Scientist: The target is an HPt domain-containing protein from the Bacteroidota/Chlorobiota group: MKTPYNYKFINTEYLYGVSENNDFLKKIFSLFKEQVQTLKKELPEFLNTKNYEDLAELIHKAKSSISIFGMTEQAESLKLLEKDIRNSLNPETYKDRIFDFISDCENAVSEIKILENTLS

The starting binder is an antibody Fv: VH: QVQLVQSGAEVKKPGSSVKVSCKASGGTFGSNTLSWVRQAPGQGLEWMGRIYLVLGITNYAQKFQGRVTITADKSTSTAYMELSSLRSEDTAVYYCARTVRFSYTDYLLRGMAVWGQGTAVTVSS VL: DIQMTQSPSSLSASVGDRVTITCRASQSISKLLSWYQQKPGKAPKLLIYAASNLQSGVPSRFSGSGSGTDFTLTITSLQPEDFATYYCQQRFSDSYTFGQGTKVEIK

This is the structural model for those sequences.
Amino acid sequence: MKTPYNYKFINTEYLYGVSENNDFLKKIFSLFKEQVQTLKKELPEFLNTKNYEDLAELIHKAKSSISIFGMTEQAESLKLLEKDIRNSLNPETYKDRIFDFISDCENAVSEIKILENTLS
Amino acid sequence: QVQLVQSGAEVKKPGSSVKVSCKASGGTFGSNTLSWVRQAPGQGLEWMGRIYLVLGITNYAQKFQGRVTITADKSTSTAYMELSSLRSEDTAVYYCARTVRFSYTDYLLRGMAVWGQGTAVTVSS
Amino acid sequence: DIQMTQSPSSLSASVGDRVTITCRASQSISKLLSWYQQKPGKAPKLLIYAASNLQSGVPSRFSGSGSGTDFTLTITSLQPEDFATYYCQQRFSDSYTFGQGTKVEIK
């Protein structure tokens, strides 16, 4: 019997509802890790250059990706942020909200690595 | 609970530099941002700058731009503040502080809730 | 940087008094304001965030209000442990400036 890890960012029950196939899950994990690297590079760049159209689109795509992992609160936060960006509202808040999301993604990747070690 | 533990007191000469450390104890940093704040004897709090821990991106108060460098080392869970070209006016207690998010969806709900114990830096000839 | 001006700089009060401290920002900061309490030789302690939200473990006699440029911290029955210096701080800009502080002393 393995000692349970208390997952705070990913929802393992939700994720196992998507698939119980370990090879498929490992593929999903790999794709998400790659996407997080892209987000870490491109989100700050679009923000700094005030490329709000591409910023909103990338946030939209990220919202779909994290939903696979049951990250419901982060997905709602991204929904609200996307709406603000597309409506040119509250631009002074974007930086903290984006960097908070990137931090949540890094924490999710760390939890995915722990979960991955439990798969055969 | 994560605690912030800072390096010990330092005595420095004018024109030199000081590097103060801030280590997360009992866990990892965990928060997205960490700030440095100083307080000269008998004076108020003065925000110096912050670092976004995941990306290493910094913002500094205008007064300290060009003299302060804030860094972090994730492998040791330690952040650093280096202040160069020291003057007697830089004599102060230097604090690190971590911003805590009280909500994932309401970006207003955050504050600097976790503080280090402070590091006394004395600049004298 | 956004300038934060506190008033008064100091005050004397008795246990049981109602105390009001104000903080004015040089430009609108929405509700992105925090209040801190600091006792001699100690690190600051977060009391209130986002203008009016009470930090966990802070007594209900503390309250905050305001939006835009004018903010108030109120203590509705001053206790012996409340004698301290209080600071406001804005988080609207990239430079998180503090007010100069208000020292609350026992009368």

Where do they meet?

Colleague: On a mostly helical surface, where the target's Phe99 and Lys95 lie among acidic residues, including Glu92, Asp96, Asp100 and Asp104. The structures are computed, and every binding effect is a prediction rather than a measurement. Numbering is sequential along each chain. We'll label binder residues heavy or light; the rest are the target's.

Scientist: Round one puts valine in place of heavy Tyr52, methionine in place of heavy Ile57 and asparagine in place of heavy Thr105. In CDR-H2, the tyrosine hydrogen-bonds to Asp96 and touches Lys95 and Phe99, and the isoleucine meets Phe99. The CDR-H3 threonine touches Glu76. Keep, cut, or indifferent?

Colleague: Cut; predicted binding worsens. Valine and methionine still reach Phe99, and asparagine shifts to Ser77. Asp96 loses both the tyrosine's hydrogen bond and a salt bridge from light Arg91, which may explain the drop.

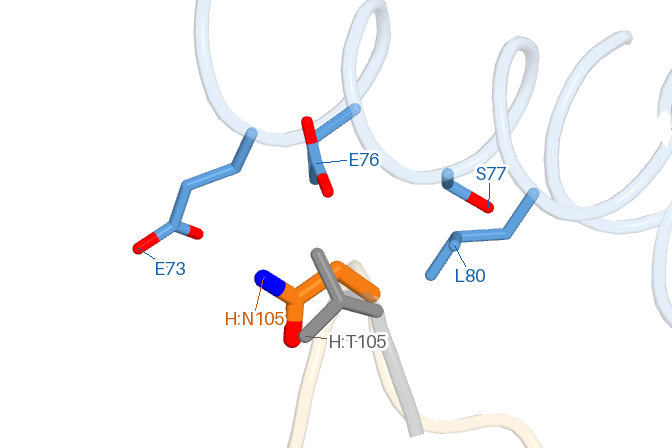
Asparagine (orange) in place of heavy Thr105 (gray), with target Glu73, Glu76, Ser77 and Leu80 in blue. In every panel, a dashed line is a polar contact in that particular model; the discussion ignores those that don't recur across predictions.

Scientist: Round two tries tyrosine in place of heavy Leu108 in CDR-H3 and asparagine in place of light Ser30 in CDR-L1. Neither original makes a lasting contact. Does the antibody bind more or less avidly?

Colleague: More avidly, the prediction says, so this becomes the baseline. Both newcomers graze Glu92, the tyrosine also brushes Asn90, and heavy Tyr107 gains a hydrogen bond to Asp96. Polar groups probably suit this polar edge, though neither mutation can be credited alone.

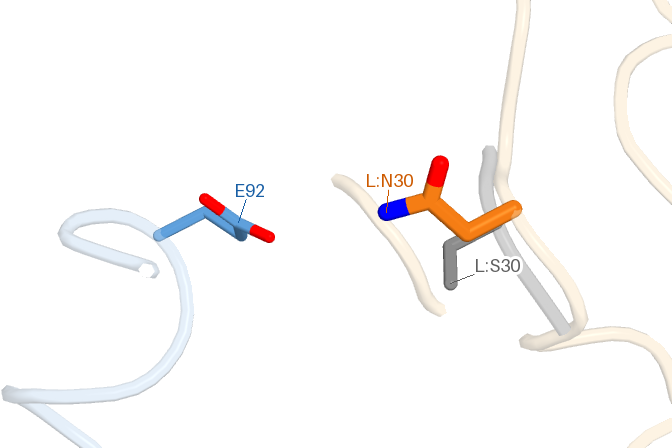
Asparagine in place of light Ser30, with target Glu92.

Scientist: Round three has phenylalanine in place of heavy Asn32, glutamine in place of heavy Thr105 and arginine in place of light Phe92. The CDR-H1 asparagine hydrogen-bonds to Phe99's backbone and touches Asp100 and Ser103. The threonine meets Glu76 and Leu80, and the CDR-L3 phenylalanine meets Glu92. What's the likely effect?

Colleague: A predicted loss in binding. Glutamine and arginine retain their neighbors, but heavy Phe32 touches only Asp100. Its side chain cannot make the backbone hydrogen bond, a plausible cost.

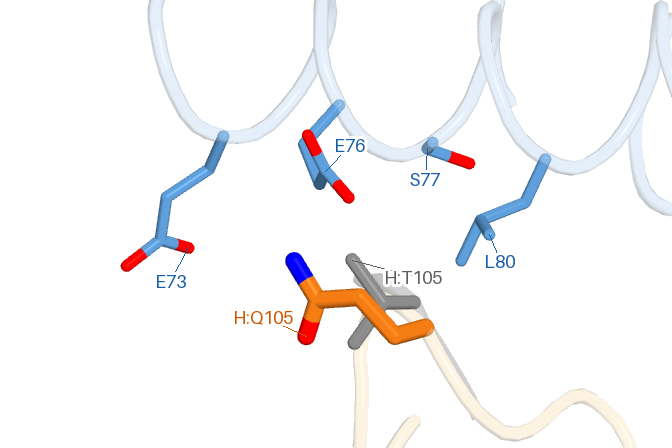
Glutamine in place of heavy Thr105, with target Glu76, Ser77 and Leu80.

Scientist: Round four puts glutamate in place of heavy Ile57, which rests against Phe99. A stronger or weaker candidate?

Colleague: Stronger, as modeled, and it becomes the baseline. Glutamate keeps the Phe99 contact and adds a salt bridge to Lys95. Its carbon stem seems to serve the ring while its charged tip pairs with the lysine.

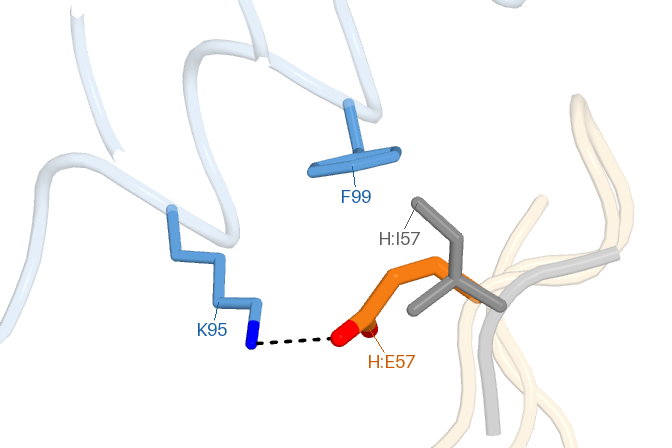
Glutamate in place of heavy Ile57, with target Lys95 and Phe99.

Scientist: Round five has phenylalanine in place of heavy Leu55, histidine in place of heavy Arg101 and arginine in place of light Tyr96. The CDR-H2 leucine touches Lys40, Phe99 and Ile102, the CDR-H3 arginine forms salt bridges with Asp100 and Asp104, and the CDR-L3 tyrosine grazes Asp96. Would I regret ordering it?

Colleague: Probably; predicted binding gets far worse. Phenylalanine adds Pro44 and the new arginine pairs with Asp96, but histidine offers only a hydrogen bond to Asp100 for the two lost bridges. Being shorter and mostly neutral, it is the likeliest culprit.

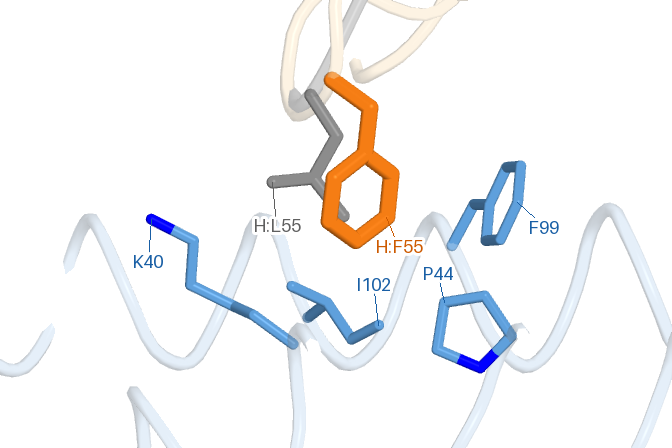
Phenylalanine in place of heavy Leu55, with target Lys40, Pro44, Phe99 and Ile102.

Scientist: Round six puts isoleucine in place of heavy Thr33, a CDR-H1 residue that skims Asp100. Should it be avoided?

Colleague: Not necessarily; it's predicted to be neutral, and the baseline stays. Isoleucine skims Asp96 instead, apparently trading one marginal contact for another.

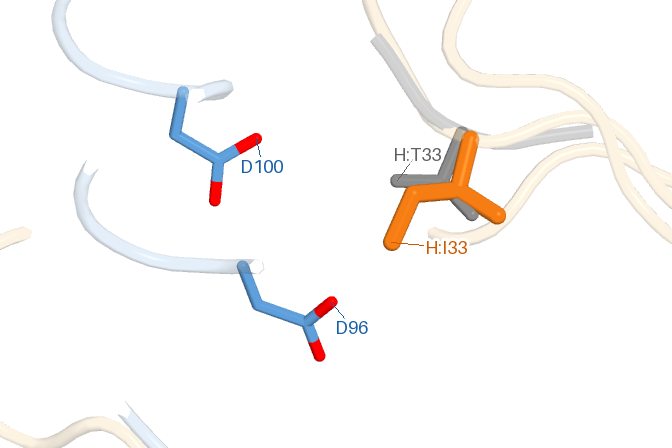
Isoleucine in place of heavy Thr33, with target Asp96 and Asp100.

Scientist: Round seven tries arginine in place of heavy Asn32, methionine in place of heavy Leu55 and serine in place of heavy Tyr104. The first two originals engage Phe99, while the CDR-H3 tyrosine lies against Glu73 and Gln74. What's your call?

Colleague: Cut; computed binding worsens. Arginine pairs with Asp100, methionine keeps the leucine's contacts, and serine hydrogen-bonds to Glu73 and Gln74. Those gains may not repay losing the bond to Phe99's backbone and the tyrosine's broad ring.

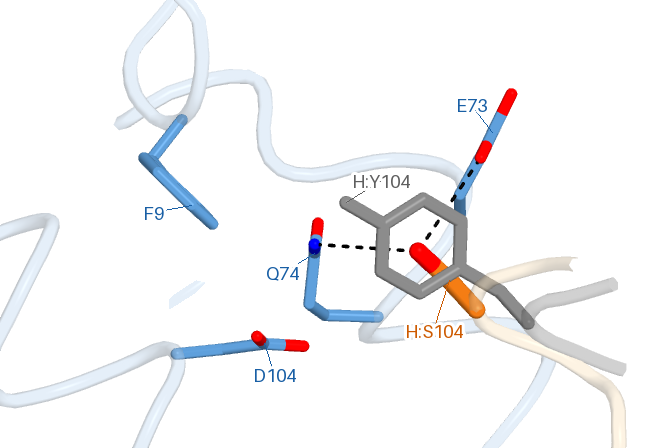
Serine in place of heavy Tyr104, with target Phe9, Glu73, Gln74 and Asp104.

Scientist: Round eight puts tyrosine in place of light Phe92, which leans on Glu92. More avid binding, or less?

Colleague: Apparently neither; predicted binding is unchanged, as is the baseline. The ring still meets Glu92, and the added hydroxyl seems to find no partner.

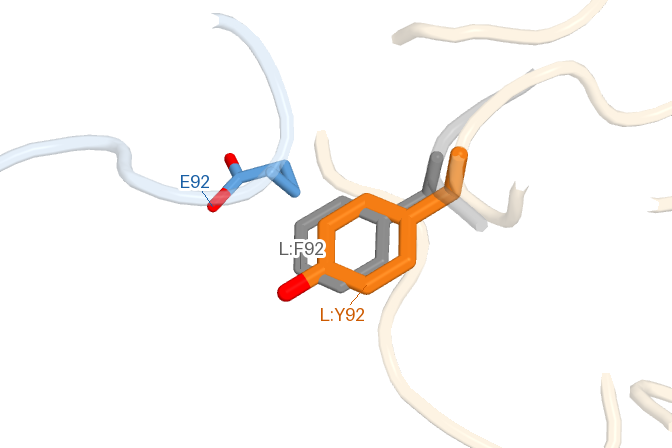
Tyrosine in place of light Phe92, with target Glu92.

Scientist: Round nine has leucine in place of heavy Asn32, arginine in place of heavy Tyr52 and isoleucine in place of heavy Leu55. All three originals contact Phe99, and the tyrosine also bonds to Asp96. What effect do you expect?

Colleague: An expected loss in binding. Leucine touches Asp100 but loses the bond to Phe99's backbone. Arginine pairs with Asp96 while sitting near the positive Lys95, and isoleucine keeps Phe99 but gives up Lys40 and Ile102. Any of these could contribute.

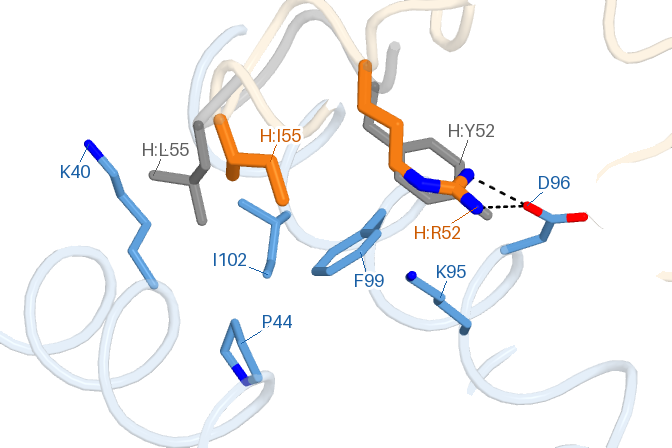
Arginine in place of heavy Tyr52 and isoleucine in place of heavy Leu55, with target Lys40, Lys95, Asp96, Phe99 and Ile102.

Scientist: Round ten puts tryptophan in place of heavy Tyr52, leucine in place of heavy Val54 and glutamate in place of heavy Tyr107. Both tyrosines hydrogen-bond to Asp96, and the CDR-H2 valine touches Phe99, Ile102, Ser103 and Glu106. Stronger or weaker?

Colleague: Weaker, by prediction. Glutamate pairs with Arg97, but both tyrosine bonds go, as does heavy Glu57's bridge to Lys95. Tryptophan keeps only Phe99 and leucine only Ser103, suggesting that the extra bulk fits poorly.

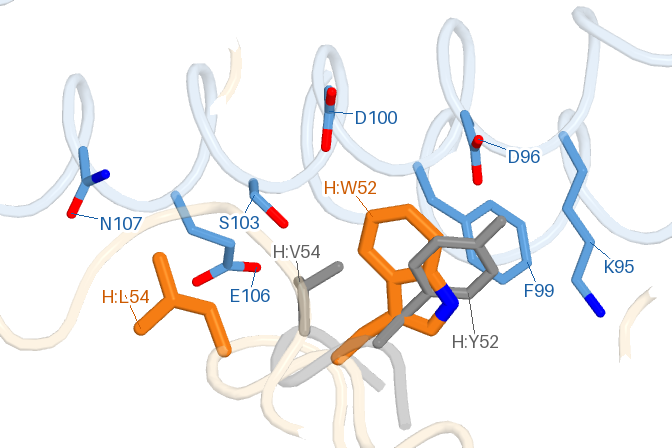
Tryptophan in place of heavy Tyr52 and leucine in place of heavy Val54, with target Lys95, Asp96, Phe99, Ser103 and Glu106.

Scientist: Round eleven tries tyrosine in place of heavy Arg101, the partner of Asp100 and Asp104. Is that an order I'd regret?

Colleague: Probably; modeled binding gets much worse. Tyrosine hydrogen-bonds to Asp100, but both salt bridges disappear. This mutation stands alone, so it strongly suggests that the acidic patch needs a positive charge here.

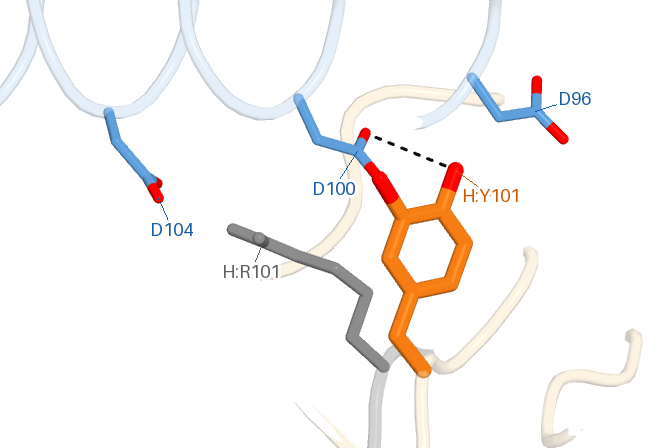
Tyrosine in place of heavy Arg101, with target Asp96, Asp100 and Asp104.

Scientist: Round twelve has glycine in place of heavy Arg50, phenylalanine in place of heavy Arg101 and histidine in place of light Phe92. The first arginine, in CDR-H2, sits near Lys95, the second bridges Asp100 and Asp104, and light Phe92 touches Glu92. Should I avoid this?

Colleague: Yes, predicted binding drops sharply. The variant cannot be placed reliably on the target, so its contacts offer no explanation. Losing heavy Arg101's charge would fit the previous round.

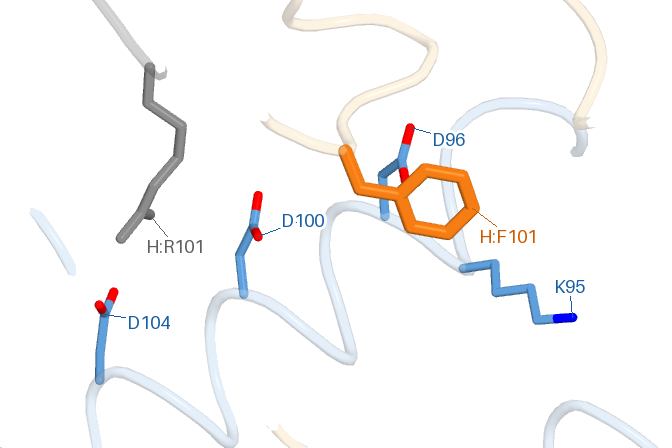
Phenylalanine in place of heavy Arg101, overlaid on the baseline's pose, with target Lys95, Asp96, Asp100 and Asp104.

Scientist: Round thirteen puts glutamate in place of heavy Arg101 and tyrosine in place of light Asp94. The arginine bridges those same aspartates, and the CDR-L3 aspartate pairs with Lys95. Keep, cut, or indifferent?

Colleague: Cut; predicted binding is far worse. Glutamate brings negative charge beside Asp100, and tyrosine finds no stable contact. Repulsion probably compounds the lost salt bridges.

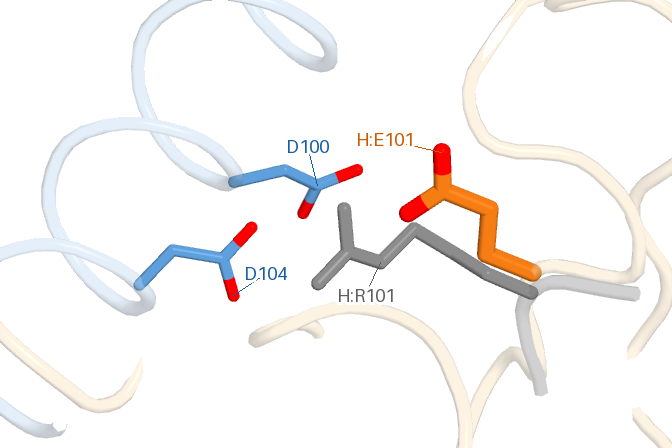
Glutamate in place of heavy Arg101, with target Asp100 and Asp104.

Scientist: Round fourteen has isoleucine in place of heavy Thr33, proline in place of heavy Tyr107 and tryptophan in place of light Tyr96. The threonine skims Asp100 and the light tyrosine skims Asp96. The heavy tyrosine, in CDR-H3, bonds to Asp96 and touches Thr93 and Arg97. Does this bind more or less avidly?

Colleague: More avidly, as computed, so all three are carried forward. Isoleucine settles against Asp96, which tryptophan only brushes. Proline keeps Thr93 and Arg97 but loses Asp96. Heavy Tyr108 gains hydrogen bonds to Asn90 and Glu92, heavy Asn59 gains one to Lys95, and heavy Arg50 no longer crowds that lysine. Proline may shape the loop favorably, but it isn't isolated, and the isoleucine alone is neutral.

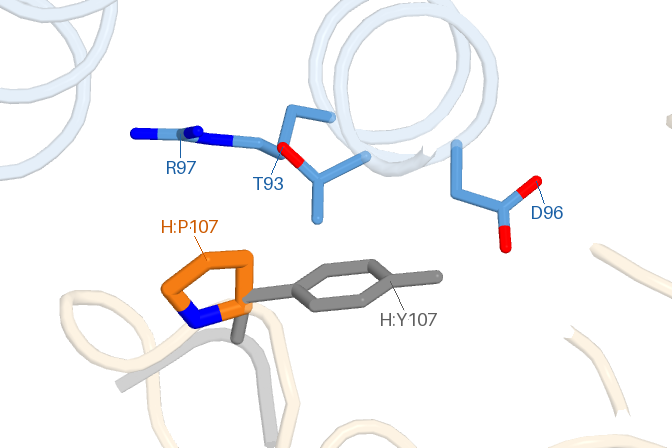
Proline in place of heavy Tyr107, with target Thr93, Asp96 and Arg97.

Scientist: Which design is best overall?

Colleague: The one combining rounds two, four and fourteen, predicted to bind far better than the start: VH: QVQLVQSGAEVKKPGSSVKVSCKASGGTFGSNILSWVRQAPGQGLEWMGRIYLVLGETNYAQKFQGRVTITADKSTSTAYMELSSLRSEDTAVYYCARTVRFSYTDPYLRGMAVWGQGTAVTVSS VL: DIQMTQSPSSLSASVGDRVTITCRASQSINKLLSWYQQKPGKAPKLLIYAASNLQSGVPSRFSGSGSGTDFTLTITSLQPEDFATYYCQQRFSDSWTFGQGTKVEIK

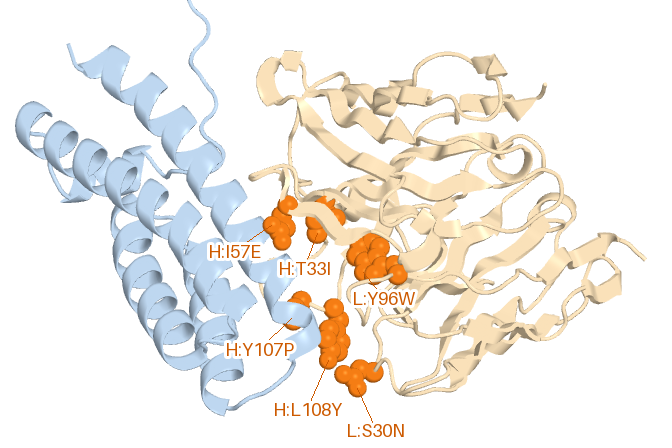
The final complex, with the target pale blue, the binder pale orange and the mutated side chains as orange spheres.

Scientist: So what does this target want from a binder?

Colleague: Above all, the predictions favor matched charges: heavy Arg101 at Asp100 and Asp104, and heavy Glu57 at Lys95. Heavy Arg110 and light Arg91 supply further bridges to Asp100 and Asp96.

Around Phe99, they favor hydrogen bonds from heavy Asn32 and heavy Tyr52, with modest hydrophobic side chains at heavy Val54 and heavy Leu55. Near Glu92, they favor polar partners such as heavy Tyr108 and light Asn30, and the best design adds heavy Ile33, heavy Pro107 and light Trp96 together. These preferences come from combined mutations, so they are less certain.

They argue against enlarging heavy positions 52 and 54 together, giving up the bond to Phe99's backbone and, most clearly, putting a neutral or acidic residue at heavy position 101.